# A helical minibinder for a Leptospira PF01934 family protein

A lone tryptophan lies among the mostly helical residues that form the binding site on this PF01934 family protein from Leptospira. The 94-residue minibinder meets the site chiefly through its third and fourth helices. All structures and binding effects described here are computed, and none has been tested experimentally.

Target sequence: MFLKRAFVRSIEIIGEASNKLSDTFKKKYPEPEWRKFSATRNHLIHGYFIVDYEIVWDLVNNKIPILEKQIKEILQKEKTLFD

Starting binder: SAAQEAEEAREIAGLSPENQAEIRRLWRLIDRLFARLDASRDPEEKKAIIGRLLDALAEQQRVGDQGEPSDLFNMRIRMQALRVHRNVVDLMRQ

A model of the two together, with the target as the first chain:
Amino acid sequence: MFLKRAFVRSIEIIGEASNKLSDTFKKKYPEPEWRKFSATRNHLIHGYFIVDYEIVWDLVNNKIPILEKQIKEILQKEKTLFD
Amino acid sequence: SAAQEAEEAREIAGLSPENQAEIRRLWRLIDRLFARLDASRDPEEKKAIIGRLLDALAEQQRVGDQGEPSDLFNMRIRMQALRVHRNVVDLMRQ
């Protein structure tokens, strides 16, 4: 129970933060699937009680490591530019 | 480092001074919670820490929304949430 809620909450925060990124930033770093994570958040809010939890689980387990690597690379590049 | 401090200041410059102070308090809390999470071997303790992290991340978003948060601020939240998410998945696999 707790872990399923925490799973959903973390994805919601990821998606909300993606929604707040500027279009300029997303164009500068186009490789991440920004829209997919925003859509997953919206899907969870509007219908996750009806929607296949297994599809969300698969997306996150297969896509999150890729997103994390992409974000670390972006943050590294932004840090270097400010130095 | 001085470079890190300068980047952090730019990250939250779009917020009021009061909200910048709140964000810095949240960052310190989040850092401490991640350190405790990494050190813990008790699944129930990990769950409690994860709950506190998720609350702190949500509060970070609310405080940021009161001003003009930078793209790097939002990217920080994304990376923190991804780190929490990985810990949640690890616990679910046990």

Mutations are always in the binder. Each mutant is compared with the template, the best design up to that point.

## The end of helix 4 and the flanking helices

It would seem from the models that H85L/V89W leaves affinity higher, and this mutant becomes the template. Binder Leu85 gives up histidine's hydrogen bond to target Ser10 but stays against Phe7, Ile11 and Ile64, while binder Trp89 reaches target Tyr53, Val56 and Val60. A better match to this nonpolar surface may explain the gain, though neither mutation is tested alone.

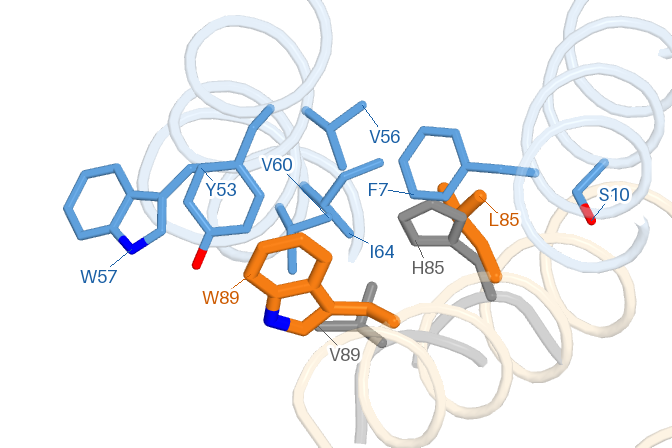
H85L/V89W near target Phe7, Ser10, Trp57 and Ile64, with old side chains gray, new ones orange and target residues blue. Only one of the repeated predictions is pictured each time, with dashes for its possible hydrogen bonds; the text counts only contacts that most of the models share.

Introduced into the template, E7D/Q61R produces no net change in predicted binding. Binder Asp7 avoids the like charge of target Asp83 and hydrogen-bonds to Thr80. Binder Arg61, however, loses a bond to the target Ile13 backbone and approaches positively charged Lys20, so the effects may cancel.

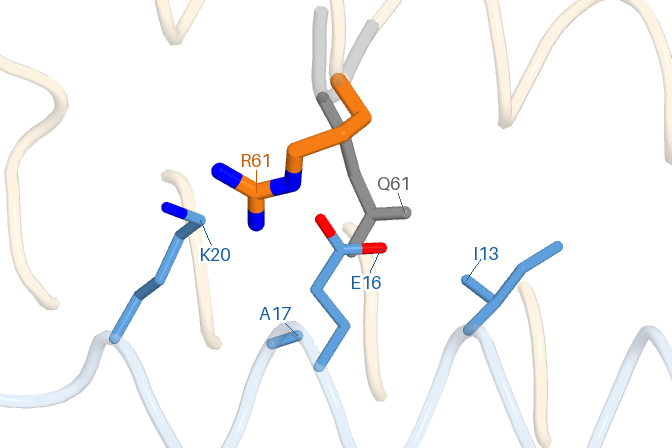
Q61R beside target Ile13, Glu16 and Lys20.

With K47L/L54Q/I77W/W89F, the modeled hold on the target loosens. Binder Leu47 largely withdraws from target Phe2 and Leu3, and binder Phe89 falls short of Tyr53 and Val56. New hydrogen bonds from binder Gln54 and wider coverage by binder Trp77 apparently do not compensate, but no single cause can be assigned.

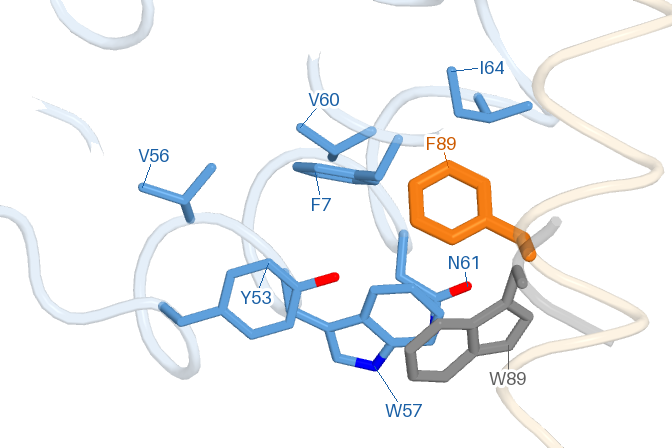
W89F beside target Tyr53, Val56, Trp57 and Val60.

## The patch around target Trp34

M75I/R78M appears to raise predicted affinity, and both mutations are carried forward. Binder Arg78 hydrogen-bonds to target Ser18 and the Ile14 backbone, but holds a charge against Trp34 and Ile71. Methionine keeps that packing and adds target Leu67, plausibly sparing the cost of burying a charge. Binder Ile75, which may also contribute, remains on the same patch and exchanges target Ile74 for Leu75.

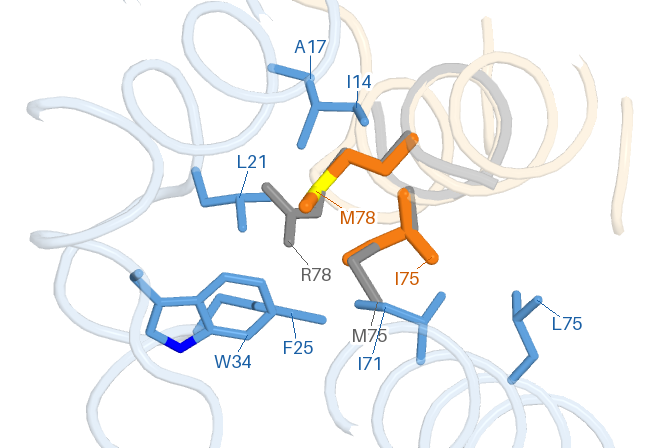
M75I/R78M among target Leu21, Phe25, Trp34 and Ile71.

## Helices 3 and 4 along the target's N-terminal helix

In the new template, G51R/L54I has no net effect on computed binding. Binder Arg51 gains contact with target Phe2, while binder Ile54 loses Ser10. The salt bridge from binder Asp55 to target Arg9 also disappears, without evident overall cost.

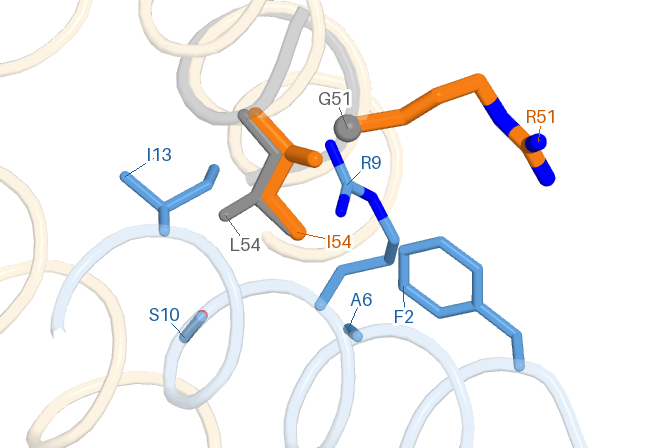
G51R/L54I near target Phe2, Ala6, Arg9 and Ser10.

With D71R/A81Y/V88W/W89M, the predicted hold loosens greatly. Binder Arg71 trades aspartate's hydrogen bonds to target Ser22 for a salt bridge to Glu78, and binder Met89 loses Phe7, Tyr53 and Val56. Binder Tyr81 and Trp88 add bulk where small side chains fit against the target helix. Crowding is a possible cause, since binder Leu54 also loses target Arg9 and Ser10.

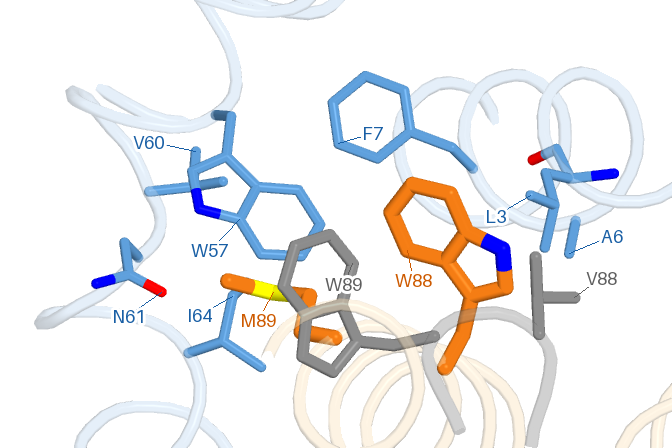
V88W/W89M beside target Leu3, Phe7 and Trp57.

The models suggest that Q60I/D65N/N74R/W89I leaves affinity higher, making this mutant the template. Binder Asn65 removes a negative charge near target Glu16, at the price of a salt bridge to Lys20. Binder Arg74 extends from target Ala17 to Lys20 and Leu21, whereas binder Ile60 has no lasting contact. Binder Ile89 touches only target Phe7 and Val60, so tryptophan's reach is not essential in this combination.

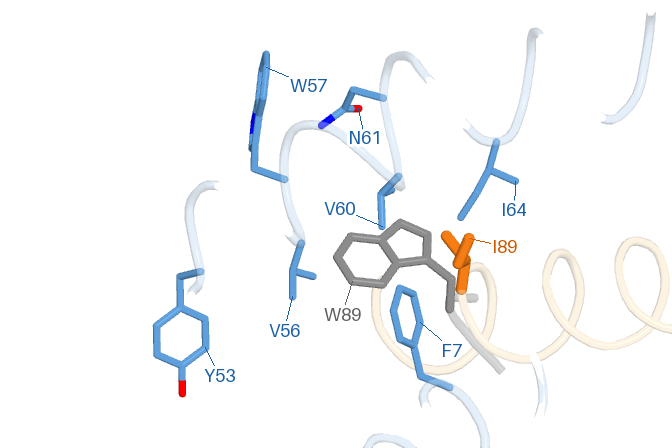
W89I beside target Phe7, Trp57 and Val60.

Added to this template, L54P/L91I yields no net change in predicted binding. Binder Pro54 keeps target Ala6 and Arg9 but loses Ser10, and binder Ile91 covers Leu3 as leucine does. Proline usually strains a helix, yet no overall penalty is apparent.

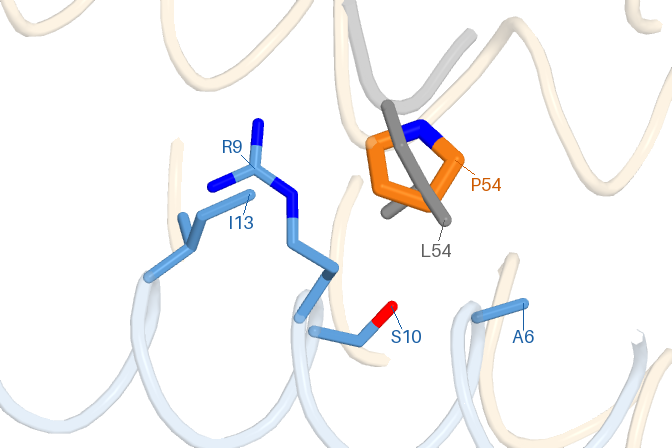
L54P facing target Ala6, Arg9 and Ser10.

## Polar contacts around the rim

With D55S/R86M, the computed hold is unchanged. Binder Ser55 forfeits the salt bridge to target Arg9, and binder Met86 the one to Glu68. Such bridges may be worth little where water competes, and removing binder Arg86 also relieves its proximity to positively charged target Lys72.

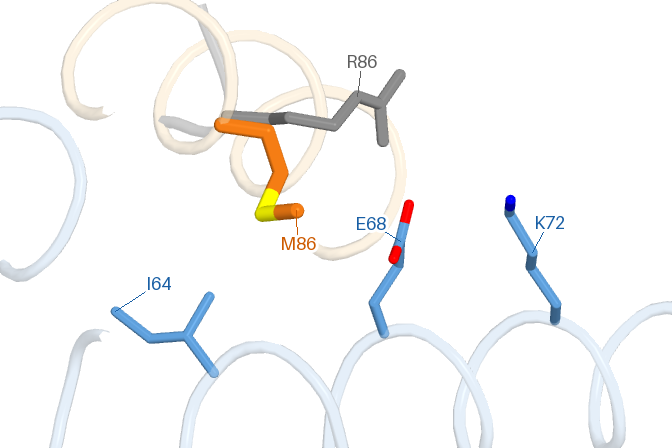
R86M near target Glu68 and Lys72.

D55L/R93K seems to leave predicted affinity where it was. The links from binder Asp55 to target Arg9 and from binder Arg93 to target Asn61 both vanish, and neither replacement finds a stable partner. These polar contacts look dispensable.

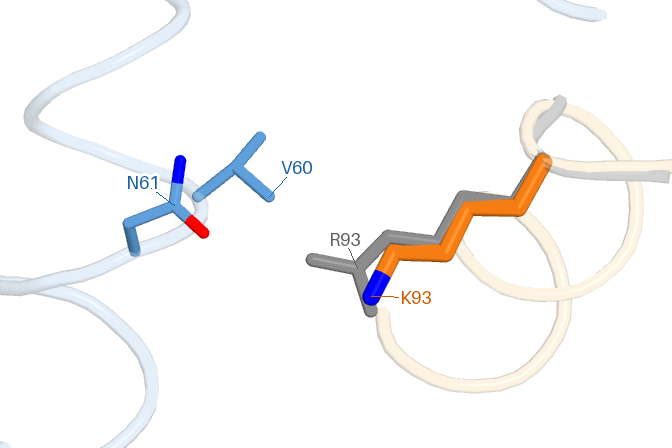
R93K near target Val60 and Asn61.

## The central face of the interface

Introduced into the template, R74F/A81W/L82K/V88L produces a large loss in modeled binding. Binder Phe74 retains arginine's partners, while binder Leu88 shifts from target Leu3 to Phe2. Binder Trp81 reaches target Ser10 and Ile64 from a position that previously holds only a methyl group. Binder Lys82 pairs with target Glu68 but abandons Ile14 and Leu67. Crowding and lost nonpolar packing are both plausible causes.

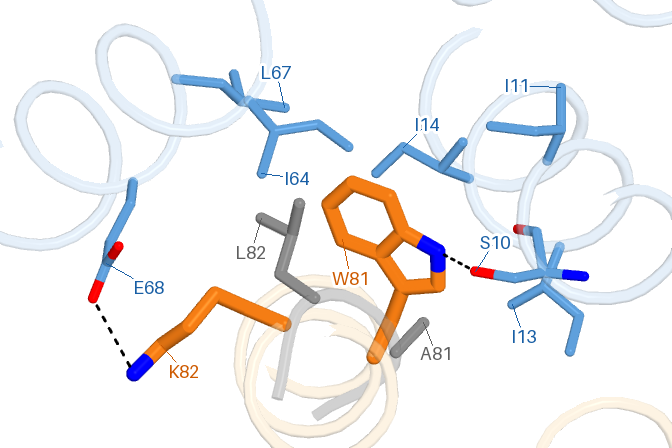
A81W/L82K among target Ser10, Ile14, Leu67 and Glu68.

With L54S/V84A, the predicted hold stays about the same. Binder Ser54 keeps only target Arg9, and binder Ala84 loses a marginal contact with Ser10. Neither position appears to need its larger side chain.

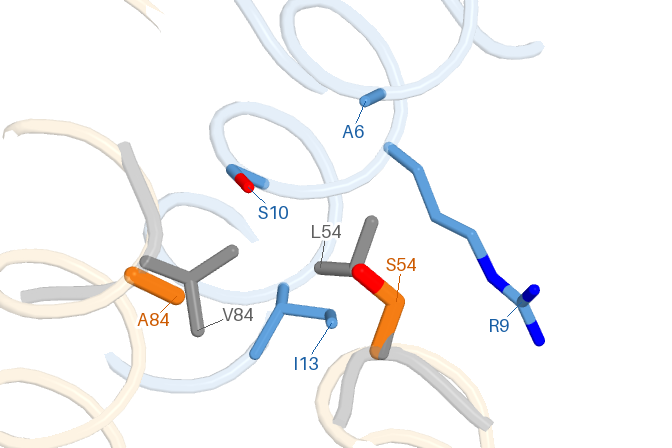
L54S/V84A near target Ala6, Arg9 and Ser10.

L82V/L85A would seem to leave computed affinity unaltered. Binder Val82 loses target Leu67 but retains Ile14, and binder Ala85 keeps only Phe7. The reduced contacts do not explain this tolerance, although both side chains remain nonpolar.

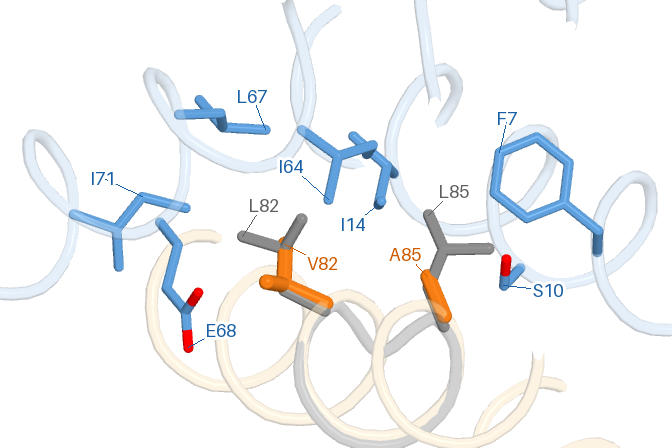
L82V/L85A among target Phe7, Ile14, Ile64 and Leu67.

Placed in the template, L54Y/L72M/L85M/R86H brings no net change in predicted binding. The binder's new methionines keep the partners of the leucines they replace, and binder His86 hydrogen-bonds to target Glu68 in place of the salt bridge. Binder Tyr54 adds packing on target Ile13 and hydrogen bonds to Ser10 and the Ala6 backbone, without evident net benefit.

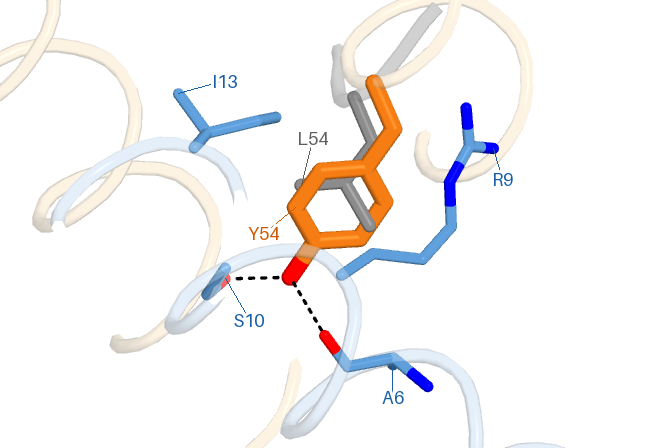
L54Y against target Ala6, Arg9, Ser10 and Ile13.

## Helix 1, target Arg9 and the Ser22 loop

With R10K/D55N, the modeled hold is unchanged. Binder Lys10 only grazes target Phe82, where arginine packs, and binder Asn55 replaces the Arg9 salt bridge with a hydrogen bond. The charge at binder position 55 again appears unnecessary.

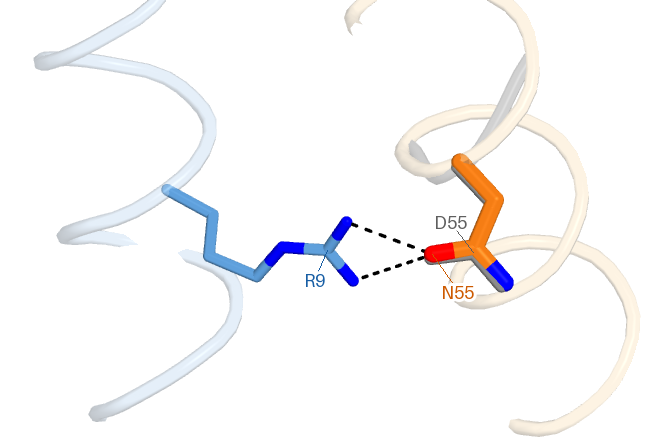
D55N beside target Arg9.

E7P/D71N/I75T/R76Q appears to leave predicted affinity where it was. Binder Asn71 preserves the hydrogen bonds to target Ser22, while binder Pro7 loses Lys79 and binder Gln76 stays marginal. Binder Thr75 keeps target Ile71 and Leu75 but loses Leu21, Phe25 and Trp34; the contacts do not show why this is tolerated.

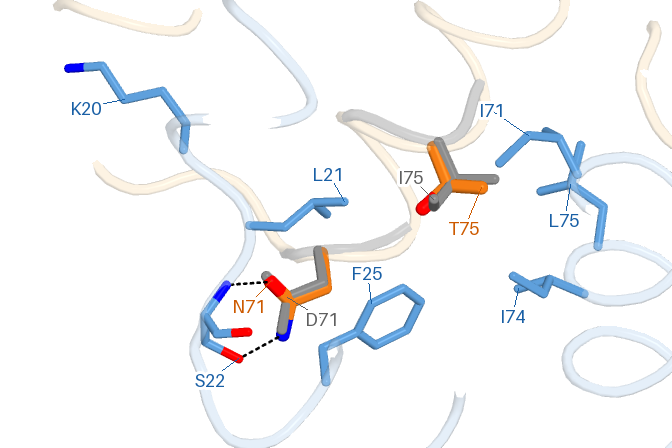
D71N/I75T near target Leu21, Ser22, Phe25 and Ile71.

## What the predictions favor

The best design carries Q60I/D65N/N74R/M75I/R78M/H85L/V89I relative to the start. It is predicted to bind far better, with a confidently modeled interface.

Final binder: SAAQEAEEAREIAGLSPENQAEIRRLWRLIDRLFARLDASRDPEEKKAIIGRLLDALAEIQRVGNQGEPSDLFRIRIMMQALRVLRNVIDLMRQ

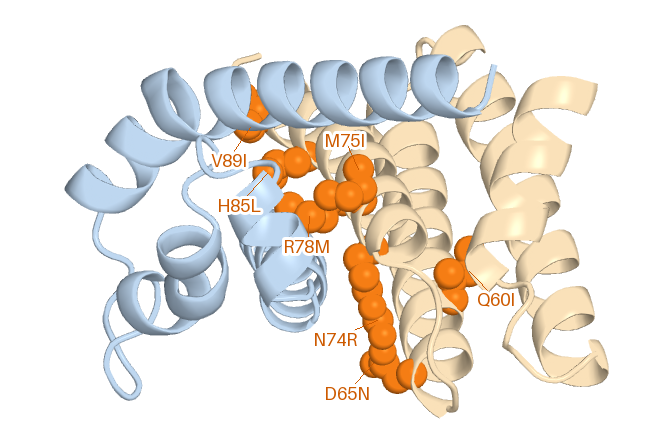
The final complex, with the target pale blue, the binder pale orange and side chains that differ from the start as orange spheres.

The predictions favor a largely nonpolar face on binder helix 4. Binder Met78 and Ile75 cover the target's Trp34 patch, binder Leu82 meets Ile14 and Leu67, and binder Leu85 and Ile89 lie against Phe7. Smaller side chains are tolerated at binder positions 75, 82 and 85. At the margins, the favored design has a neutral residue at binder position 65, a long side chain at 74 and hydrogen bonds from 71 to target Ser22, which aspartate or asparagine can supply. Binder position 54 accepts varied side chains, and the polar links from 55, 86 and 93 appear optional.

Both large predicted losses enlarge binder Ala81 and Val88 together; one also removes the Ser22 bonds, and the other puts lysine at binder position 82. Although these effects are not separated, the models favor keeping positions 81 and 88 small, preserving the Ser22 bonds and avoiding charge on the central nonpolar face.